# Design review: a minibinder for a DUF3800 protein

The target is a DUF3800 domain-containing protein from a Chloroflexota bacterium, possibly just one domain of it. The site spans helices and loops that mix aromatic and charged side chains. All structures and outcomes here are computed predictions, untested by experiment.

Target: MKVLYVDWSGDPGFKFRRASSRYLTVACITSLMPLSDILNSIRDRYGLGKQFYFHFADSSRFLKPRFFEELAQVNLRGIVLRVNKQRLTPEFRNMRGNELIGYFVSESIIRLPDGLIEKHVLLFDGSRKETSITRAVRIAVSAKLRSTDKPHLRQVAPRPAREEDGLQVADMLAGAAASEHLSDNVLLGCLQGKVHLFDYSEEKQNRPG

Starting 78-residue binder, the first incumbent: MEEVKRDFREAIEDLVANGADREDLTEREQEQGRAMLAFYRRMKRNRGLSIDEVAEEIIEHQLKASSNRAFFESLERA

The predicted pose of the binder on its target:
């Protein structure tokens, strides 16, 4: 079964004086090898418990480089889309938070090679937070794939990140990209040639909306 | 394991020499450094442990933790 792991970092808000994040990032990754094998190897090698949960925001300055160095040895493929919310046109400020997230997940998916979309099951960590975010992601991704003549996904489903090590990997990538600290951003350099970072920008030609 | 023990020993030495509240670290990383440094100072003061013995204790705390958050919380409680 082919799985595409998706996670995002940052909030969908535009209240930058009130703790809204500057960036919203979406990581979309897949691997030919089971990501559980990789994460279990990291747990064993670096003295972490067998059920140790990886979350970028909680990660130490010691764990972060080790994690990305180990990931560099894996045939991981995908993209990270980084959105500077301060540079978005005003139309985006009128979107509901879940719709904004769904929109940028959809924008991320279409930047993948067709072979990483076709027949993949898209998993994301949305099952516990809000039922409405699951609906927003499904609607936005389905509509975007159709309107851009991209292949169909096999399924779009929420999963608990504690049960899907691939979602923990996506969290680590999205978190590194979203960070305002340069030491965190450079971690993605370990994955150069495997995972491509895109800075979102609108086309300069006619923009509907 | 010797690599992990060395990493924690070097981390403690760096924290002792340079402190935890460095500008190039995130706020979370500064909190984590303060927790580790305080743990080291307590173990040295109260139990007479060497840096290597403290590093071994830290590894045991990490092995039992289900996350990085739980790990550092357990150091704070010890």
């Amino acid at each position: 079964m082919k799985v595409l792991y998706v996670d995002w970092s940052g909030d969908p808000g535009f209240k930058f004086r009130r703790a809204s994040s500057r960036y919203l990032t979406v990581a979309c990754i897949t691997s030919l090898m089971p990501l559980s094998d990789i994460l279990n190897s990291i747990r064993d090698r670096y003295g972490l418990g067998k059920q140790f949960y990886f979350h970028f925001a909680d990660s130490s300055r010691f764990l972060k480089p080790r994690f990305f160095e180990e990931l560099a040895q894996v045939n991981l493929r995908g993209i990270v889309l980084r959105v500077n919310k301060q540079r978005l046109t005003p139309e985006f400020r009128n979107m509901r938070g879940n719709e904004l997230i769904g929109y940028f997940v959809s924008e991320s998916i279409i930047r993948l090679p067709d072979g990483l979309i076709e027949k993949h099951v898209l998993l994301f960590d949305g099952s516990r937070k809000e039922t409405s975010i699951t609906r927003a992601v499904r609607i936005a991704v389905s509509a975007k794939l159709r309107s851009t003549d991209k292949p169909h996904l096999r399924q779009v489903a929420p999963r608990p990140a504690r049960e899907e090590d691939g979602l923990q990997v996506a969290d680590m990538l999205a978190g590194a990209a979203a960070s305002e600290h340069l030491s965190d951003n450079v971690l993605l350099g370990c994955l150069q040639g495997k995972v491509h970072l895109f800075d979102y920008s609108e086309e300069k030609q006619n923009r509907p909306g | 394991m010797e690599e992990v023990k060395r990493d924690f020993r070097e981390a403690i030495e760096d924290l002792v020499a340079n402190g935890a509240d460095r500008e190039d670290l995130t706020e979370r990383e500064q909190e984590q450094g303060r927790a580790m440094l305080a743990f080291y100072r307590r173990m040295k003061r109260n139990r007479g442990l060497s840096i290597d013995e403290v590093a071994e204790e830290i590894i045991e705390h990490q092995l039992k933790a289900s996350s990085n958050r739980a790990f550092f919380e357990s150091l704070e409680r010890a």

Each variant is built on and compared with the incumbent, the best design so far. Residues are the binder's unless marked as the target's.

## 1. p.Glu3Asp, p.Leu63Tyr and p.Ser67Glu

Glu3 forms salt bridges with target Arg45 and Arg66, Leu63 rests on target Gly47, and Ser67 grazes target Phe52 and Tyr53. Together the edits appear to impair predicted binding severely. No reliable pose emerges, and no single edit can be blamed.

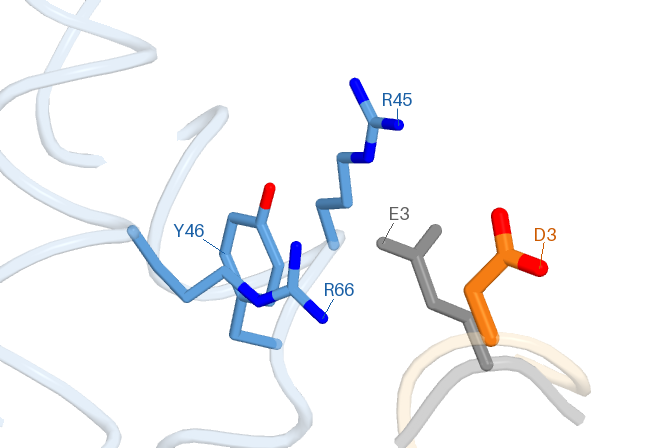
p.Glu3Asp overlaid on the earlier pose near target Arg45, Tyr46 and Arg66, with the old side chain gray, the new orange and the target blue. Dashes in these pictures mark polar contacts in a single prediction; the text follows the consensus of the predictions, so the two can differ.

## 2. p.Met1Lys, p.Leu25Val and p.Ala65Arg

Met1 lies against target Gly47 and Leu25 against target Arg61, while Ala65 skims target Gly49 and Phe52. With these edits, the binder is predicted to bind far worse. Its placement becomes uncertain; added positive charge near an arginine-rich site may contribute.

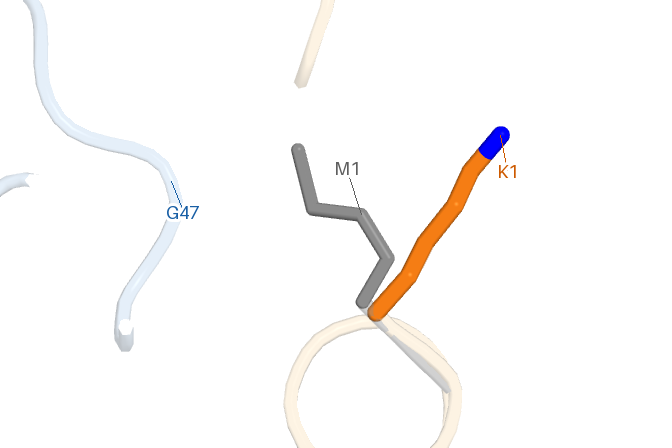
p.Met1Lys overlaid on the earlier pose near target Gly47.

## 3. p.Asn68Gly

Asn68, in helix 4, contacts target Phe52, Asp58 and Ser59 and hydrogen-bonds to that aspartate's backbone. Predicted binding after the edit is about the same, so the incumbent stays. Glycine makes only faint contact, but Arg28 gains a hydrogen bond to target Ala57's backbone, perhaps compensating.

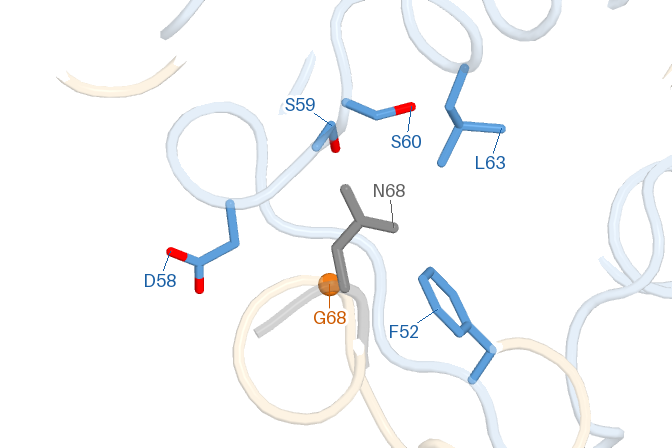
p.Asn68Gly with target Phe52, Asp58 and Ser59.

## 4. p.Ser67Asp

Ser67 sits in the loop before helix 4, just reaching target Phe52 and Tyr53. The edit appears to impair modelled binding greatly. There is no dependable pose to explain why.

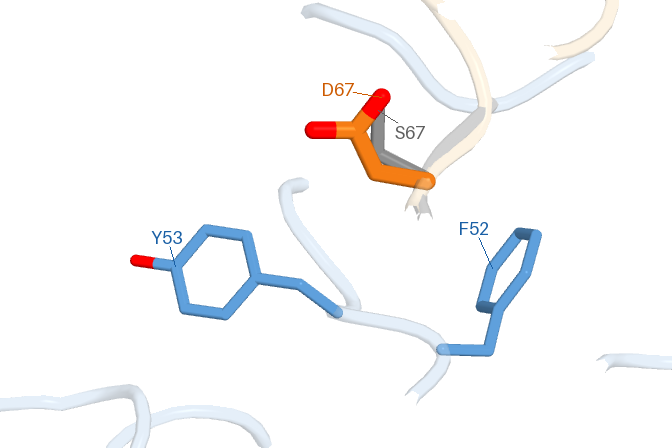
p.Ser67Asp overlaid on the earlier pose near target Phe52 and Tyr53.

## 5. p.Ser67Leu

The same serine, beside the target's two aromatic rings, becomes hydrophobic. With leucine in place, the binder is expected to bind far worse. The pose is again unresolved, so negative charge cannot explain both losses.

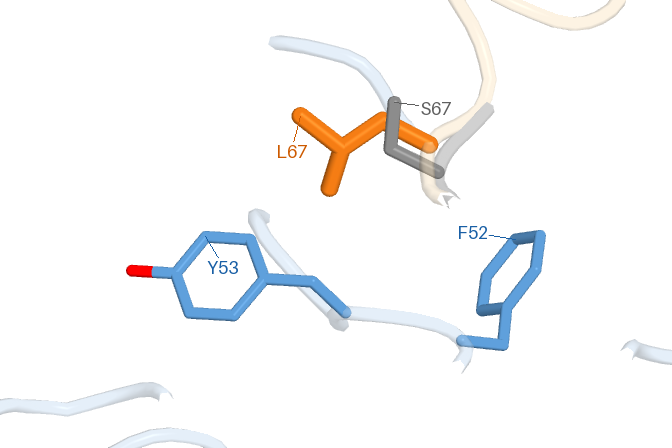
p.Ser67Leu overlaid on the earlier pose near target Phe52 and Tyr53.

## 6. p.Asp7Leu and p.Glu27Pro

Asp7, in helix 1, pairs with target Arg66; Glu27, in helix 2, has no lasting target contact. Predicted binding after these edits is much weaker. Leu7 only brushes target Arg66 and Pro27 target His181. Glu3 also loses its bridge to that arginine, which may leave helix 1 poorly anchored in this background.

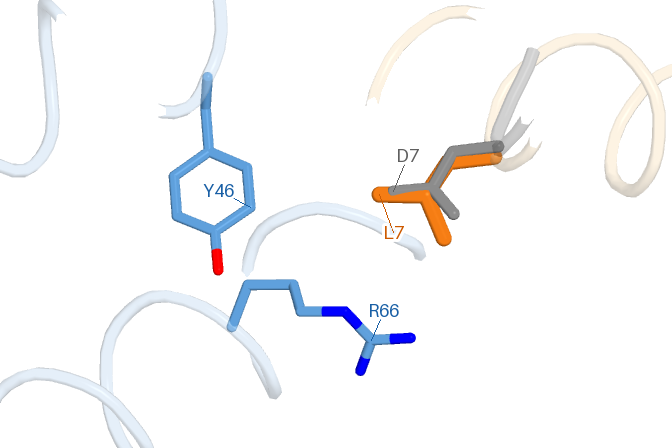
p.Asp7Leu with target Tyr46 and Arg66.

## 7. p.Leu15Phe, p.Thr26Arg and p.Ser66Val

Leu15 grazes target Arg61, Thr26 leans on target His181, and Ser66 shares a backbone hydrogen bond with target Tyr53. The edits appear to impair predicted binding severely. No convincing pose remains. All three add bulk, so crowding is possible.

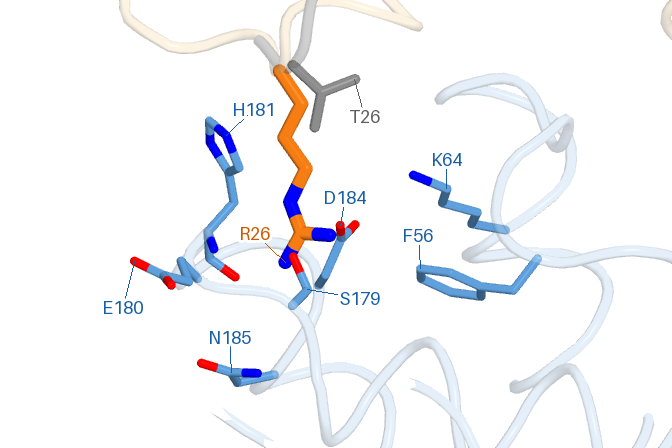
p.Thr26Arg overlaid on the earlier pose near target Lys64, His181 and Asp184.

## 8. p.Leu63Tyr and p.Asn68Gly

Leu63, in helix 3, touches target Gly47, and Asn68 contacts target Phe52, Asp58 and Ser59. With both edits, the binder is predicted to bind better, and this variant becomes the incumbent. Tyr63 lies across target Leu48 and Gly49, bonding backbone to backbone with the latter, although Gln62 loses its bond to target Gly47. Gly68 alone was neutral, so tyrosine probably supplies the gain, at least alongside glycine: a flat ring suits exposed loop backbone.

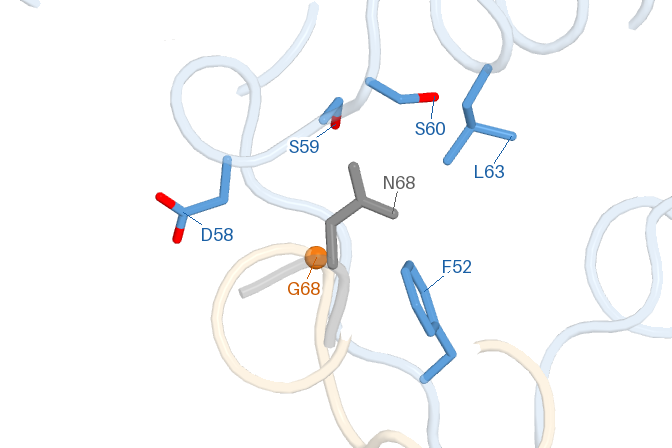
p.Asn68Gly with target Phe52, Asp58 and Ser59.

## 9. p.Glu3Phe, p.Tyr63Arg and p.Gly68Thr

Glu3 pairs with target Arg45, Tyr63 covers target Leu48 and Gly49, and Gly68 makes little contact. Predicted binding after these edits is weaker. Phe3 meets target Arg45 and Tyr46, and Thr68 meets target Asp58 and Ser59, but Arg63 hardly reaches the target loop. The new packing seems not to repay the lost salt bridge and tyrosine contacts.

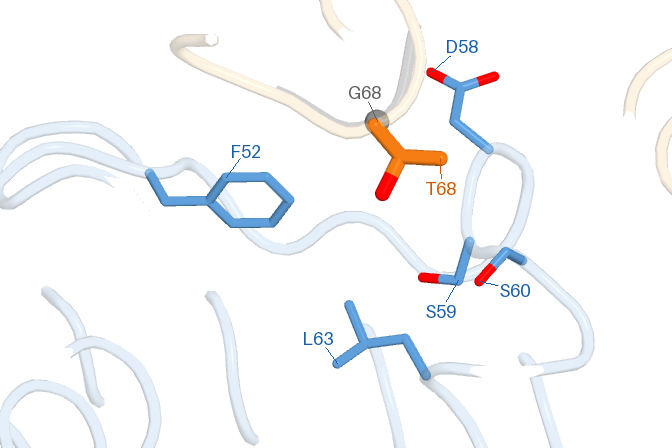
p.Gly68Thr with target Phe52, Asp58 and Ser59.

## 10. p.Arg22Gln, p.Glu27Pro and p.Ser67Asp

Arg22 sits near the like-charged target Arg61, Glu27 has no stable partner, and Ser67 skims target Phe52 and Tyr53. The edits appear to improve predicted binding, and all three carry forward. Gln22 removes a likely repulsion, Pro27 settles against target His181, and Asp67 packs against target Tyr53 despite nearing target Asp58. Credit cannot be divided, but Asp67, harmful alone in the starting design, evidently depends on context.

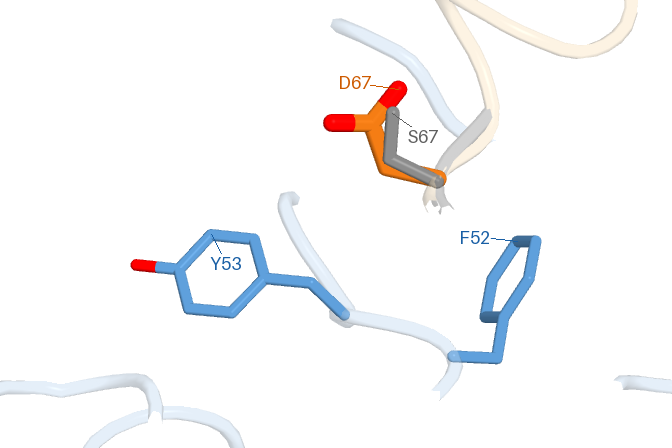
p.Ser67Asp with target Phe52 and Tyr53.

## 11. p.Arg28Lys

Arg28, in helix 2, forms a salt bridge with target Asp58. With lysine in place, the binder is expected to bind about the same, and the incumbent stays. Lys28 only grazes target Ala57 and Asp58, while Asp67 no longer crowds that aspartate's charge. The two effects may cancel.

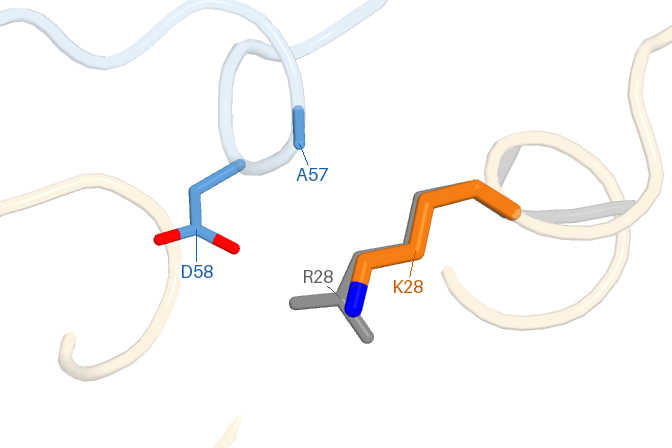
p.Arg28Lys with target Ala57 and Asp58.

## 12. p.Asp14Phe

Asp14, in helix 1, pairs with target Arg61. Predicted binding after the edit is far weaker. Phe14 scarcely touches the arginine, and the binder shifts position. The lost charge, the ring's bulk or both could be responsible.

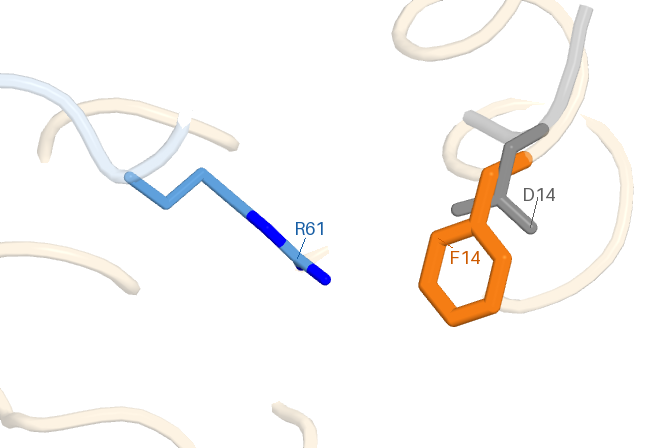
p.Asp14Phe with target Arg61.

## 13. p.Ala11Val and p.Glu29Leu

Ala11 nestles against target Phe62. Glu29 lies along target Arg61 and bridges to target Lys64, close to target Asp184. The edits appear to impair modelled binding greatly, leaving no trustworthy pose. Valine may crowd the ring, and leucine cannot keep the salt bridge.

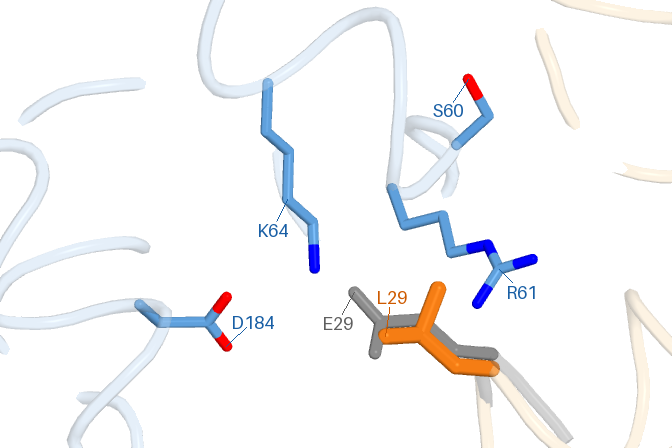
p.Glu29Leu overlaid on the earlier pose near target Arg61, Lys64 and Asp184.

## 14. p.Ala65Leu, p.Ser66Gln and p.Phe72Trp

Ala65 brushes target Phe52, Ser66 bonds to target Tyr53's backbone, and Phe72 rests on target Ser60. With these edits, the binder is predicted to bind far worse. The pose is uncertain. Every side chain grows, which may overfill this region.

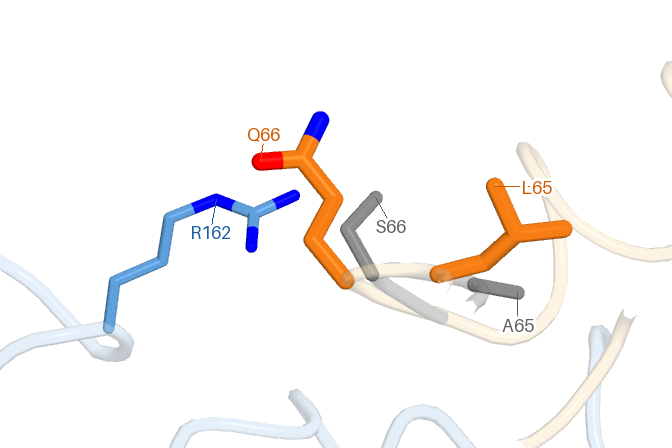
p.Ser66Gln and p.Ala65Leu with target Arg162.

## 15. p.Asp7Leu

Asp7 now touches target Phe62 as well as pairing with target Arg66. Predicted binding after the edit is stronger, making this variant the incumbent. Leu7 packs against target Arg66, whose long stem can accommodate a hydrophobic neighbor.

Contacts rearrange elsewhere too. Ala20 and Glu29 gain backbone hydrogen bonds to target Arg61, which loses Asp14's salt bridge and Leu25's packing. Gln32 switches its bond from target Asp58 to target Ser59. Leu7 and Pro27 fared badly together in variant 6, so the other retained edits probably enable this fit.

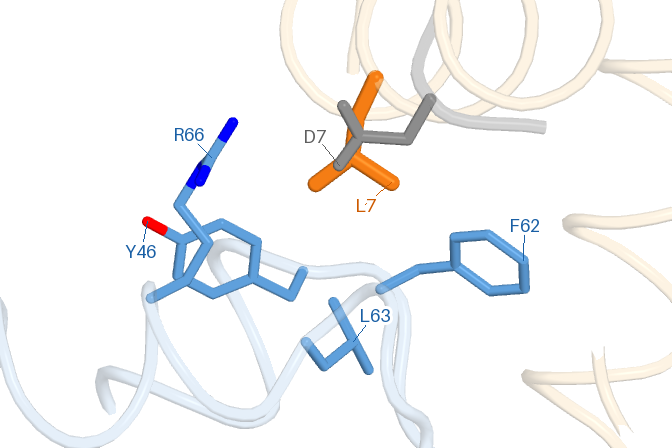
p.Asp7Leu with target Tyr46, Phe62 and Arg66.

## 16. p.Asp67Ile

Asp67 lies against target Tyr53, near target Asp58, and now bridges to target Arg162. The edit appears to impair predicted binding severely, and no reliable pose survives. Isoleucine forfeits the bridge, but leucine also did badly in place of serine, suggesting that this loop dislikes bulky hydrophobic residues.

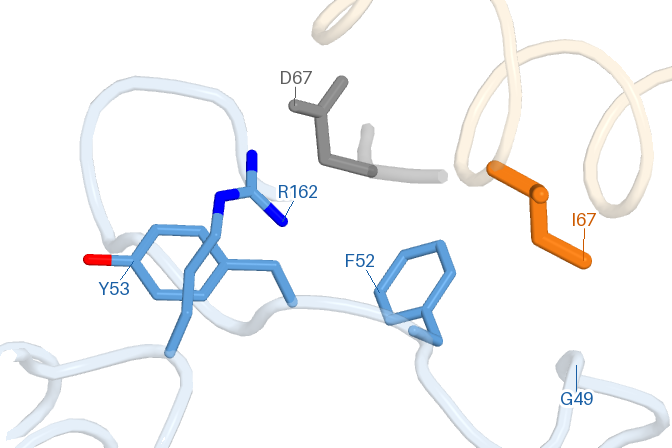
p.Asp67Ile overlaid on the earlier pose near target Phe52, Tyr53 and Arg162.

## 17. p.Leu25Phe

Leu25, in a loop, lightly touches target Arg61 and His181. With phenylalanine in place, the binder is expected to bind about the same, so the incumbent stays. Target Arg61 gains Phe25's packing, a salt bridge from Glu29 and a hydrogen bond from Asp24's backbone, but loses hydrogen bonds with Ala20, Glu29 and Gln32. This looks like an even trade.

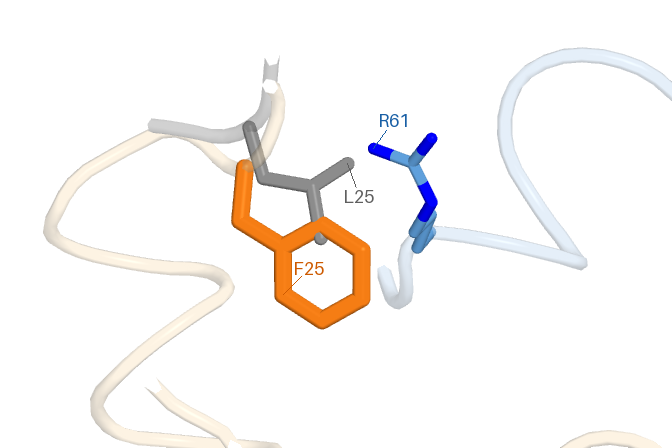
p.Leu25Phe with target Arg61.

## What this target wants

Variant 15 is the best overall, carrying p.Asp7Leu, p.Arg22Gln, p.Glu27Pro, p.Leu63Tyr, p.Ser67Asp and p.Asn68Gly. Its interface is confidently modelled, and its predicted binding is far better than the starting design's.

Final binder: MEEVKRLFREAIEDLVANGADQEDLTPREQEQGRAMLAFYRRMKRNRGLSIDEVAEEIIEHQYKASDGRAFFESLERA

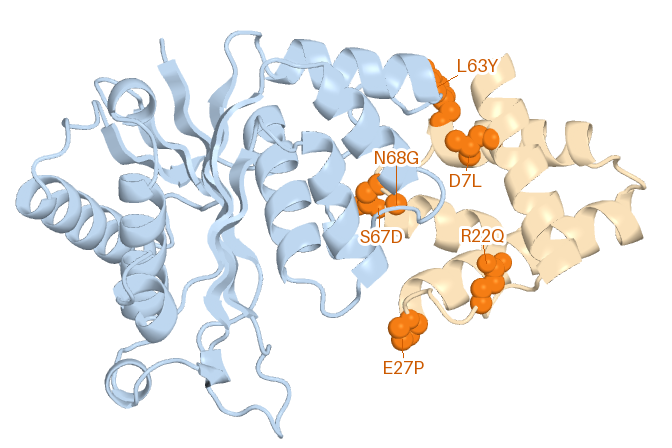
The final complex, with the target pale blue, the binder pale orange and side chains changed from the start as orange spheres.

The predictions favor tyrosine at binder position 63, over target Leu48 and Gly49. Once the other retained edits are present, they also favor leucine at 7, against target Arg66, and aspartate at 67, by target Tyr53 and Arg162. Neutral Gln22 and Pro27 belong to that combination but were never tested alone.

The modelled interface also rests on charge pairs: Glu3 with target Arg45, Glu29 with target Lys64, and Arg69 with target Asp58. Val4 packs against target Tyr46, while Ala11, Met36 and Phe72 gather around target Phe62. Ser66, Gln32 and Gln62 hydrogen-bond to target backbone.

Individual swaps at binder positions 25, 28 and 68 are tolerated. The predictions disfavor phenylalanine at 14 and bulky hydrophobic residues at 67. Enlarging Ala11, Ala65 or Ser66 also looks risky, though the evidence comes only from combined edits. An edit that loses in one background can still help in another.